Designing a minibinder against a YCII-related domain protein

The target is a YCII-related domain-containing protein from Actinomycetes, and the sequence used here may be just one domain of it. The site is formed by two helical stretches and their adjoining loops, which lie far apart in sequence but close together in the fold.

Target sequence: MFLITLTYVAPLETIDSLRAAHYDNPDGVFAKGLVRLAGPLVPRTGGLIVAEGERAEIEAAVATDPFVTSGAATVQITEFTATRNEFVGRAG

The starting binder, 66 residues long: SKKKAKAFKEFLEERLKNLRKQAKSPEHKKRVSELEAQLKKAKSLKEFEKIAPEIQKLRKAIAAAN

A model of the two together, with the target as the first chain:
Amino acid sequence: MFLITLTYVAPLETIDSLRAAHYDNPDGVFAKGLVRLAGPLVPRTGGLIVAEGERAEIEAAVATDPFVTSGAATVQITEFTATRNEFVGRAG
Amino acid sequence: SKKKAKAFKEFLEERLKNLRKQAKSPEHKKRVSELEAQLKKAKSLKEFEKIAPEIQKLRKAIAAAN
């Protein structure tokens, strides 16, 4: 499991201009079906993505993200072991 | 979307202004000028999306050299 933490360094209007490219990226974590949970932070200073896959696969996909390639956000990728997953039980 | 395109262009312009201050080598200064010219001609979000990765790549190269 990977926690992908995006931190915005551009104004939110610039982030908004890139949102479609971020989600529609054919080489990205969403298109590759790796994402389990994602959304913006509160307050909206960045985003979180929880993903499953091989480390190399996750890193390669994240490196293509328009937020990252444009320099509009920085990214940190943290690997963790999911010893509990009660959110899936509650969501459905 | 015209407001979003303007915001993205302004972000890229500010990024290039900072890179011009940081670039030391003739090769990096030349690349800054090329990207400034490309951005000046660009008018759409699609064009900005193509230029932005090149600006970011140059930023990393300048930071590594400094």

All structures here are computed, and every effect on binding comes from a calculated assessment of the interface rather than a measurement.

The binder uses its first and third helices. On helix 1, Lys3, Lys4, Ala7 and Phe8 face the target helix around Glu13 to Leu18, while Phe11 and Arg15 reach the target's loops. On helix 3, Ala52, Pro53 and Gln56 meet target Thr69 and Ser70. Each step alters the template, meaning the best design so far.

The first step, Phe11Leu in helix 1, is expected to hurt binding. The phenyl ring spans target Ala10, Thr14, Gly71 and Ala72, and with leucine the binder has no reliable placement. Leucine is still hydrophobic, but probably too small to bridge both halves of the site.

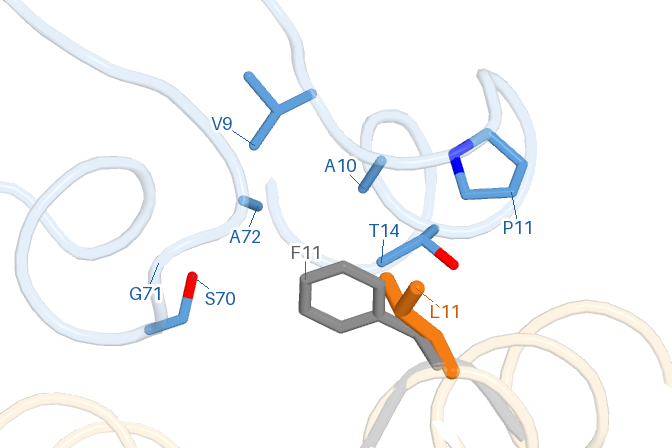
Phe11Leu laid onto the template's pose, with the old side chain gray, the new one orange and target residues, including Ala10, Thr14 and Gly71, blue. The close-ups each come from a single predicted structure, whose polar contacts are dashed; the description keeps to bonds found in a majority of the models.

Gln56Lys, in helix 3, is also expected to hurt. Glutamine rests against target Thr69, whereas the lysine variant cannot be placed with confidence. A positive charge may be unwelcome on this uncharged patch.

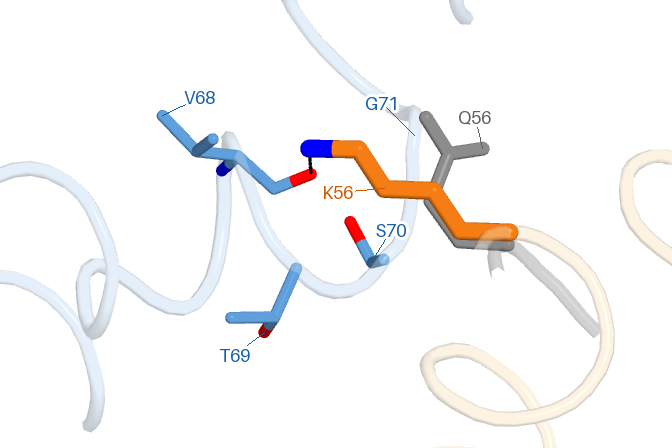
Gln56Lys beside target Val68, Thr69, Ser70 and Gly71.

Arg15Met is expected to make little difference. The arginine, in helix 1, lies against target Gly71 and hydrogen bonds to its backbone. Methionine cannot donate that bond and the variant's pose is uncertain, so the contacts do not explain the neutral result. The template keeps arginine.

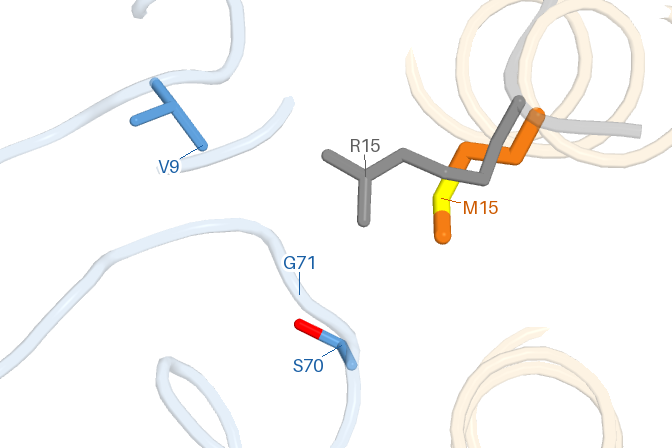
Arg15Met near target Val9, Ser70 and Gly71.

Ala7Ser, in helix 1, is expected to help greatly. Alanine sits against target Glu13 and bonds to Thr14 through its own backbone. Serine keeps both contacts and adds hydrogen bonds to the backbone and side chain of Thr14, while the backbone of binder Phe8 gains a bond to the same threonine. A small hydroxyl seems to supply a polar partner without pushing the helices apart. This variant becomes the template.

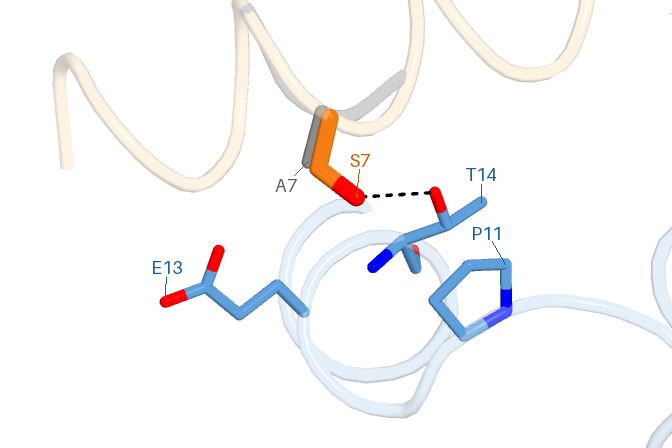
Ala7Ser with target Pro11, Glu13 and Thr14.

Next, Leu45Val in helix 3 is expected to help. Leucine only grazes target Ser17, but valine settles against it. The shorter, branched side chain may simply fit the space better. Val45 joins Ser7 in the template.

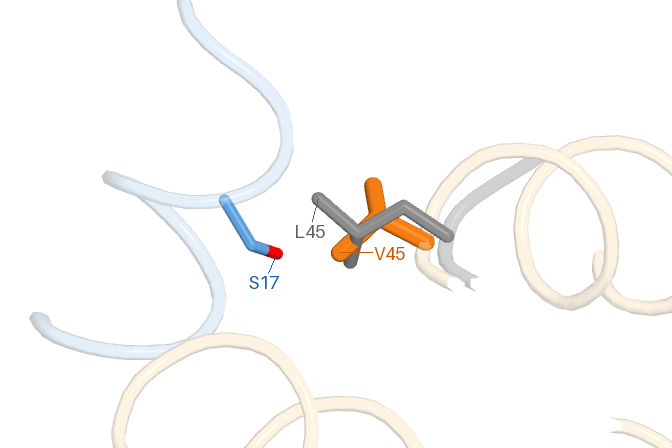
Leu45Val next to target Ser17.

Together, Ser7Asn and Gln56Met are expected to hurt badly. The template has Ser7 bonded to target Thr14 and Gln56 against Thr69 and Gly71, but the variant finds no convincing pose. Asparagine may be too long to reproduce serine's geometry, although this step cannot separate the two changes.

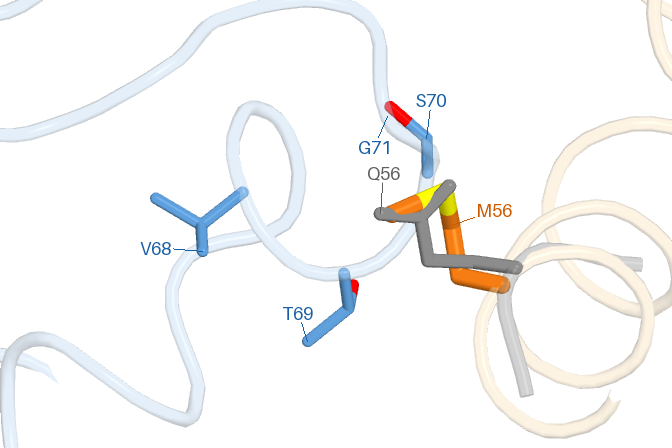
Gln56Met beside target Thr69, Ser70 and Gly71.

Phe8Val is expected to hurt a great deal. In the template, this helix 1 ring covers target Thr14, Ser17 and Leu18, and without it the docking becomes uncertain. Valine probably cannot reach across that surface, and it is also a poorer helix former.

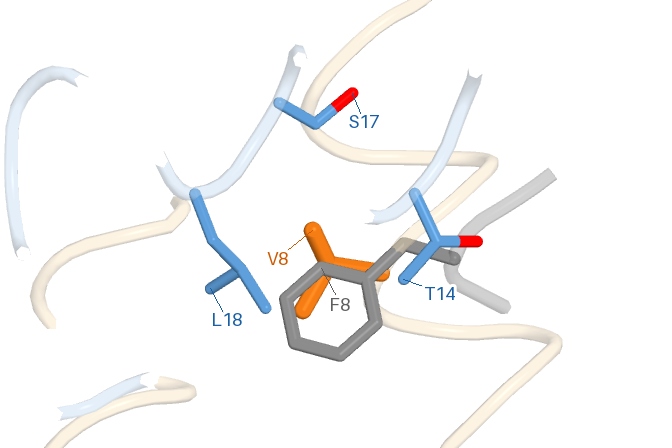
Phe8Val with target Thr14, Ser17 and Leu18.

Pairing Lys4Phe with Ser7Phe is expected to hurt severely. Lys4 lies along target Asp16 and Ser17, and Ser7 bonds to Thr14; with the two rings, no dependable pose emerges. Bulky hydrophobic groups seem ill suited to this polar stretch, though either change could be responsible.

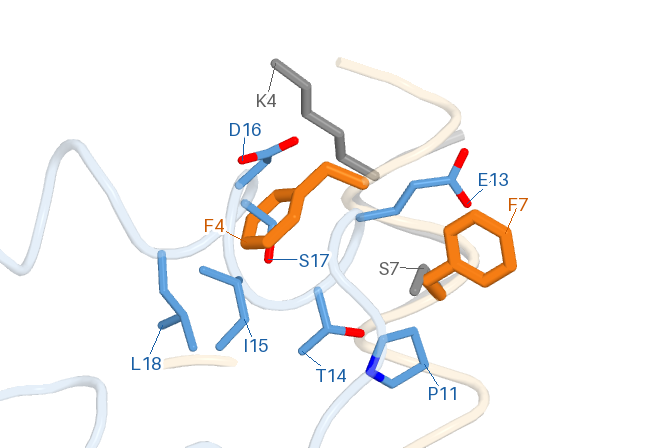
Lys4Phe and Ser7Phe laid onto the template's pose, near target Glu13, Thr14, Asp16 and Ser17.

With Lys4Arg, predicted binding stays about the same. Arginine keeps the contacts with target Asp16 and Ser17 and also reaches Glu13. Both side chains are long and positive beside an acidic patch, which may make them interchangeable. Lysine stays in the template.

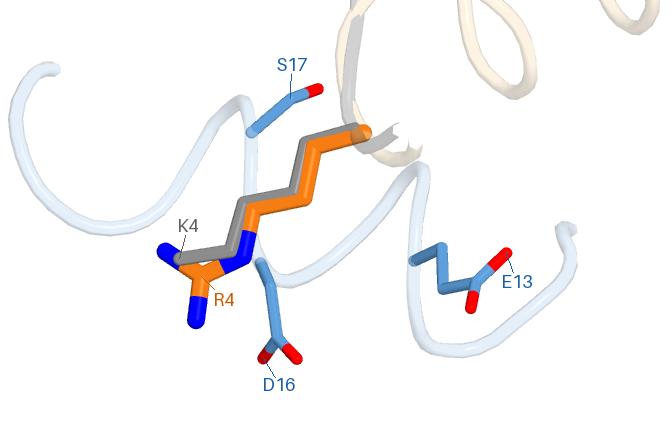
Lys4Arg with target Glu13, Asp16 and Ser17.

Glu49Tyr with Gln56Met, both in helix 3, is expected to hurt. Glu49 only brushes target Ser17, Leu18 and Ala21, whereas tyrosine presses on Leu18 and Pro66. At position 56, methionine keeps target Gly71 but trades Thr69 for Ser70. Meanwhile binder Phe8 loses target Ser17, and binder Pro53 loses Thr69. The new contacts appear to come at the cost of shifting the binder, but neither change can be singled out.

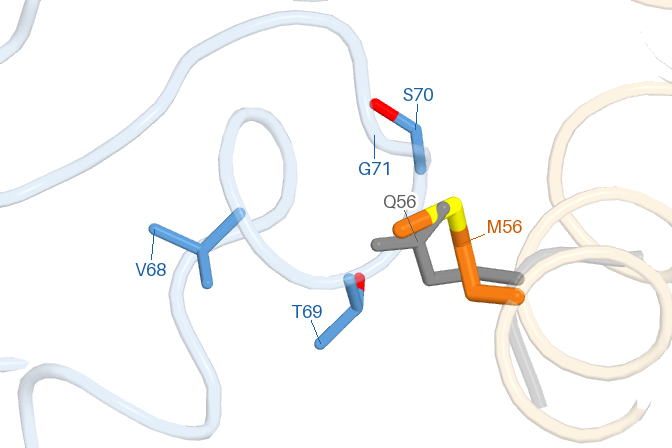
Gln56Met with target Val68, Thr69, Ser70 and Gly71.

Ala52Leu is expected to hurt sharply. The alanine's methyl group sits directly against target Ser70, and the leucine variant has no trustworthy placement. Helix 3 probably passes too close to the target here to admit a larger side chain.

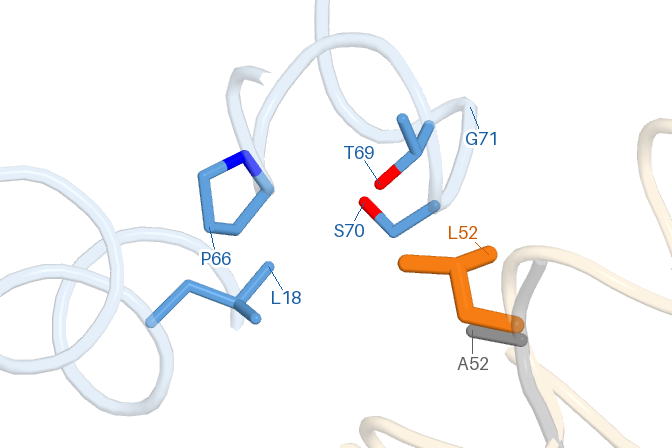
Ala52Leu laid onto the template's pose, among target Leu18, Pro66, Thr69 and Ser70.

Two changes in the binder's loops, Ser25Lys and Ala42Gly, are together expected to hurt greatly. Neither position has a lasting contact with the target before or after, so the contacts offer no explanation. An effect on how the binder holds its helices together is possible.

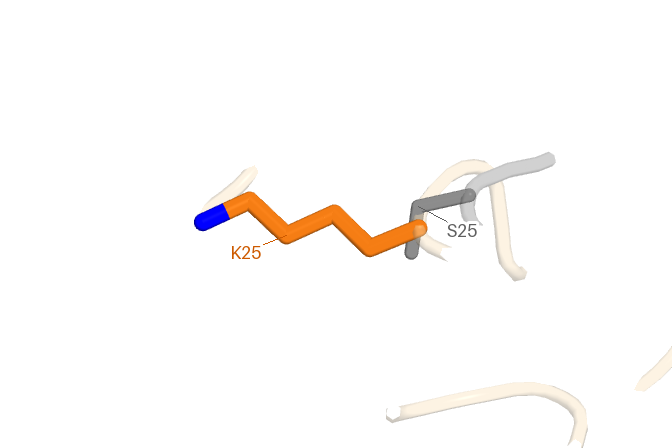
Ser25Lys, with no target residue close enough to be drawn.

Phe11Tyr is expected to hurt badly. Tyrosine still lies on target Ala10 and Thr14, but it gives up phenylalanine's packing against Gly71 and Ala72 for a hydrogen bond to the Gly71 backbone. Binder Arg15 moves its own bond from that backbone to that of target Ser70. The added hydroxyl seems to cost more in nonpolar packing than its bond returns.

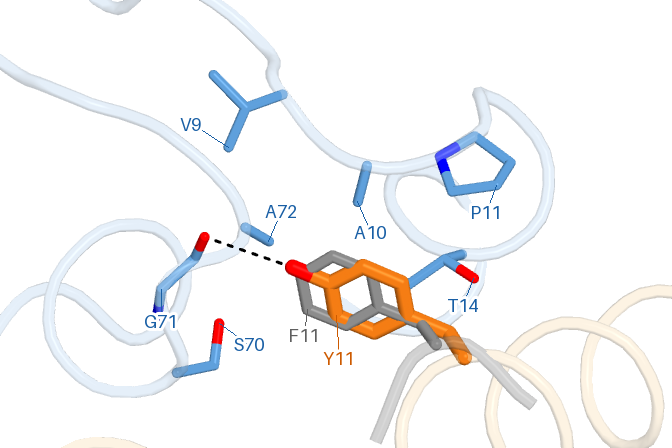
Phe11Tyr among target Ala10, Thr14, Gly71 and Ala72.

The combination of Arg15Pro and Glu49Asp is expected to hurt severely. Arg15 bonds to the backbone of target Gly71 and Glu49 skims the helix around Leu18, while the variant cannot be docked reliably. Proline could well distort helix 1, but the shorter acid may also contribute.

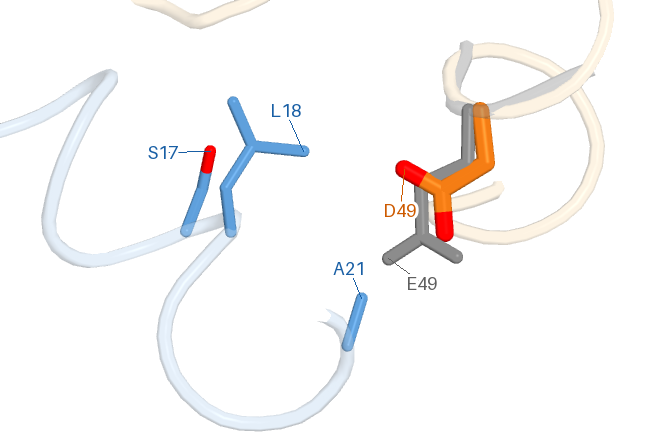
Glu49Asp laid onto the template's pose, near target Ser17, Leu18 and Ala21.

Ser7Ala, a return to the starting residue, is expected to hurt a great deal. It removes the hydroxyl that bonds to target Thr14, and the pose becomes doubtful even with Val45 present. This supports the idea that the hydroxyl is the source of serine's advantage.

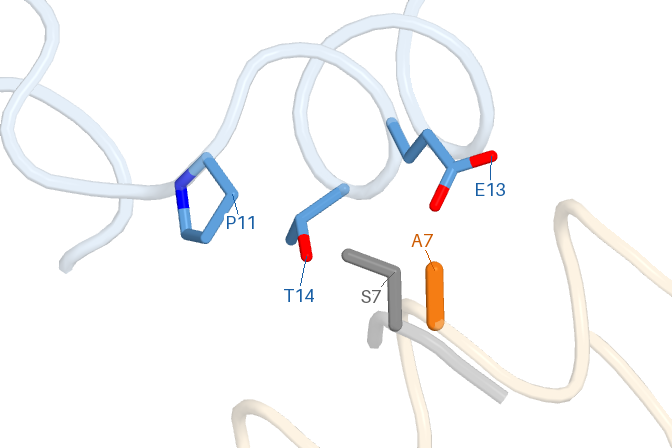
Ser7Ala with target Pro11, Glu13 and Thr14.

Ser7Gln, too, is expected to hurt greatly. Glutamine can form hydrogen bonds, yet no well-defined pose replaces serine's hold on target Thr14. Polarity alone is apparently insufficient, and the polar group probably has to sit close to the binder's backbone.

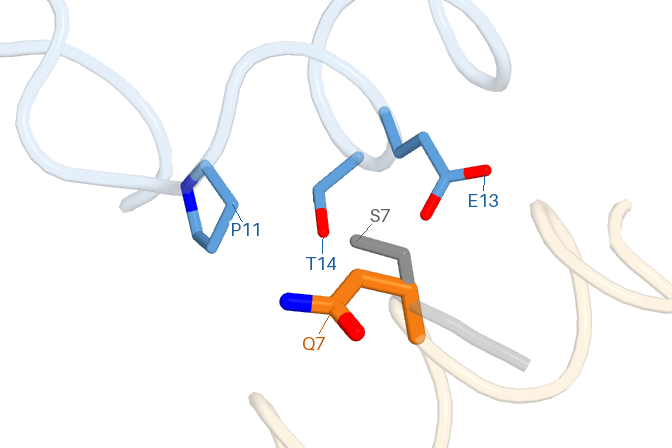
Ser7Gln beside target Pro11, Glu13 and Thr14.

On its own, Glu49Phe is expected to hurt sharply. The ring packs against target Leu18 and Ala21, which glutamate hardly reaches, but binder Val45 loses target Ser17 and binder Pro53 loses Thr69. That Pro53 contact also disappears in the variant carrying Tyr49, suggesting that a ring here levers helix 3 out of position.

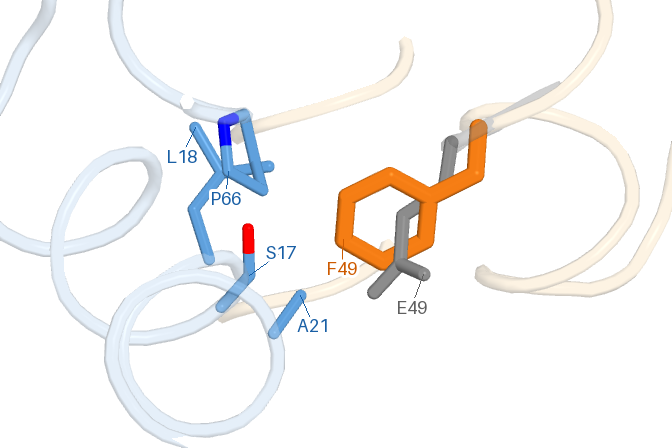
Glu49Phe with target Ser17, Leu18, Ala21 and Pro66.

Lys4Leu plus Phe11Gln is expected to hurt badly. The changes put a hydrophobic group where lysine meets target Asp16 and Ser17, and a polar amide where the ring bridges the target's loops. No clear pose results. Losing the ring is a plausible cause, given Phe11Leu, but Lys4Leu is not tested alone.

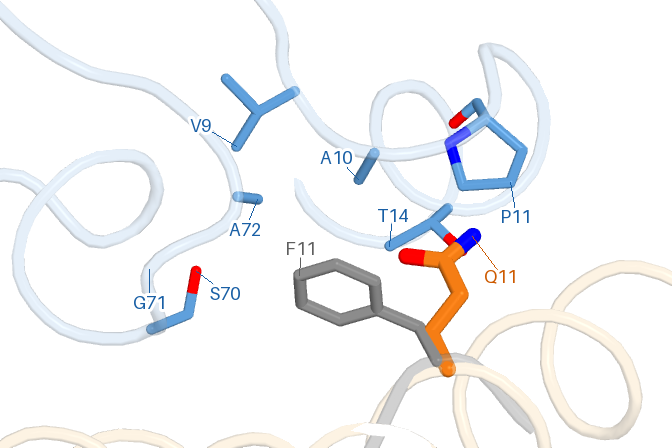
Phe11Gln laid onto the template's pose, near target Ala10, Thr14, Gly71 and Ala72.

Lys4Gln plus Phe11Trp is expected to help. Glutamine keeps lysine's contacts with target Asp16 and Ser17, and tryptophan retains everything phenylalanine touches while extending to target Pro11. Binder Gln56 gains contact with target Ser70, and binder Arg15 moves its bond from the backbone of Gly71 to that of Ser70. That switch also occurs with Phe11Tyr, so it is unlikely to explain the gain by itself. The broader ring is an attractive explanation, but the credit belongs to the pair, and both changes are carried forward.

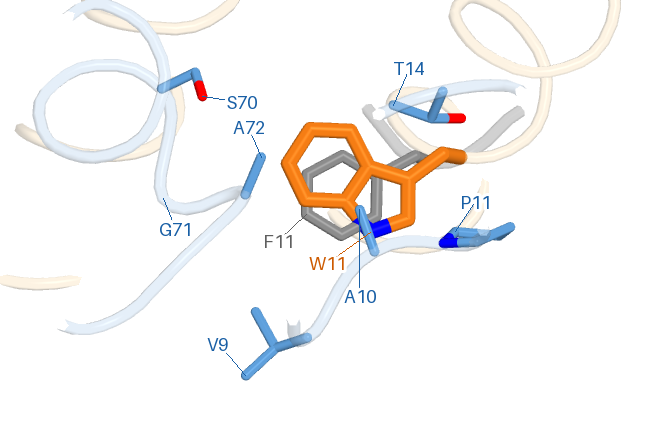
Phe11Trp among target Ala10, Pro11, Thr14, Gly71 and Ala72.

The best design overall thus carries Lys4Gln, Ala7Ser, Phe11Trp and Leu45Val. It is predicted to bind far better than the starting design, and its interface is modelled with confidence.

Final sequence: SKKQAKSFKEWLEERLKNLRKQAKSPEHKKRVSELEAQLKKAKSVKEFEKIAPEIQKLRKAIAAAN

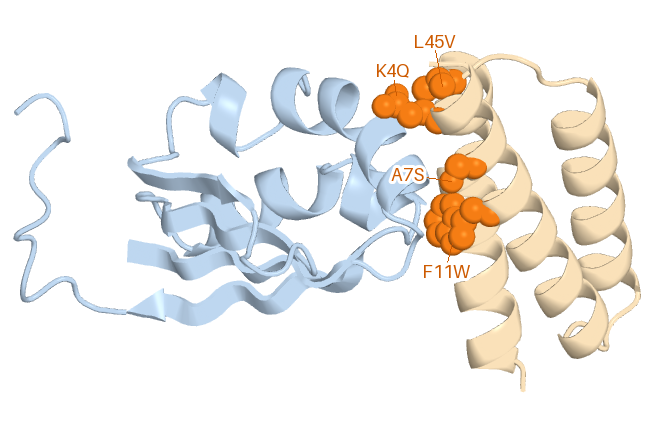
The whole final complex, with the target pale blue, the binder pale orange and the side chains that differ from the start as orange spheres.

For this target, the predictions favor an interface built on binder positions 7, 8 and 11, all gathered around target Thr14. Position 7 does best with serine, whose short hydroxyl bonds to that threonine; alanine and glutamine both fare far worse. Position 8 favors phenylalanine over valine for covering target Thr14, Ser17 and Leu18. Position 11 favors a large, mostly nonpolar ring reaching from target Ala10 to Gly71 and Ala72: phenylalanine, or tryptophan as tested alongside Gln4.

Around that core, the predictions accept a long polar side chain at position 4, facing target Asp16 and Ser17. Binder Arg15 offers a hydrogen bond to the target backbone, though its importance is unproven. On helix 3 they favor valine at 45, alanine at 52 and glutamine rather than lysine at 56. They argue against leucine or tyrosine at 11, added bulk at 49 or 52 and, more tentatively, proline in helix 1 or changes to the binder's loops. A new contact is most promising when the existing packing survives it.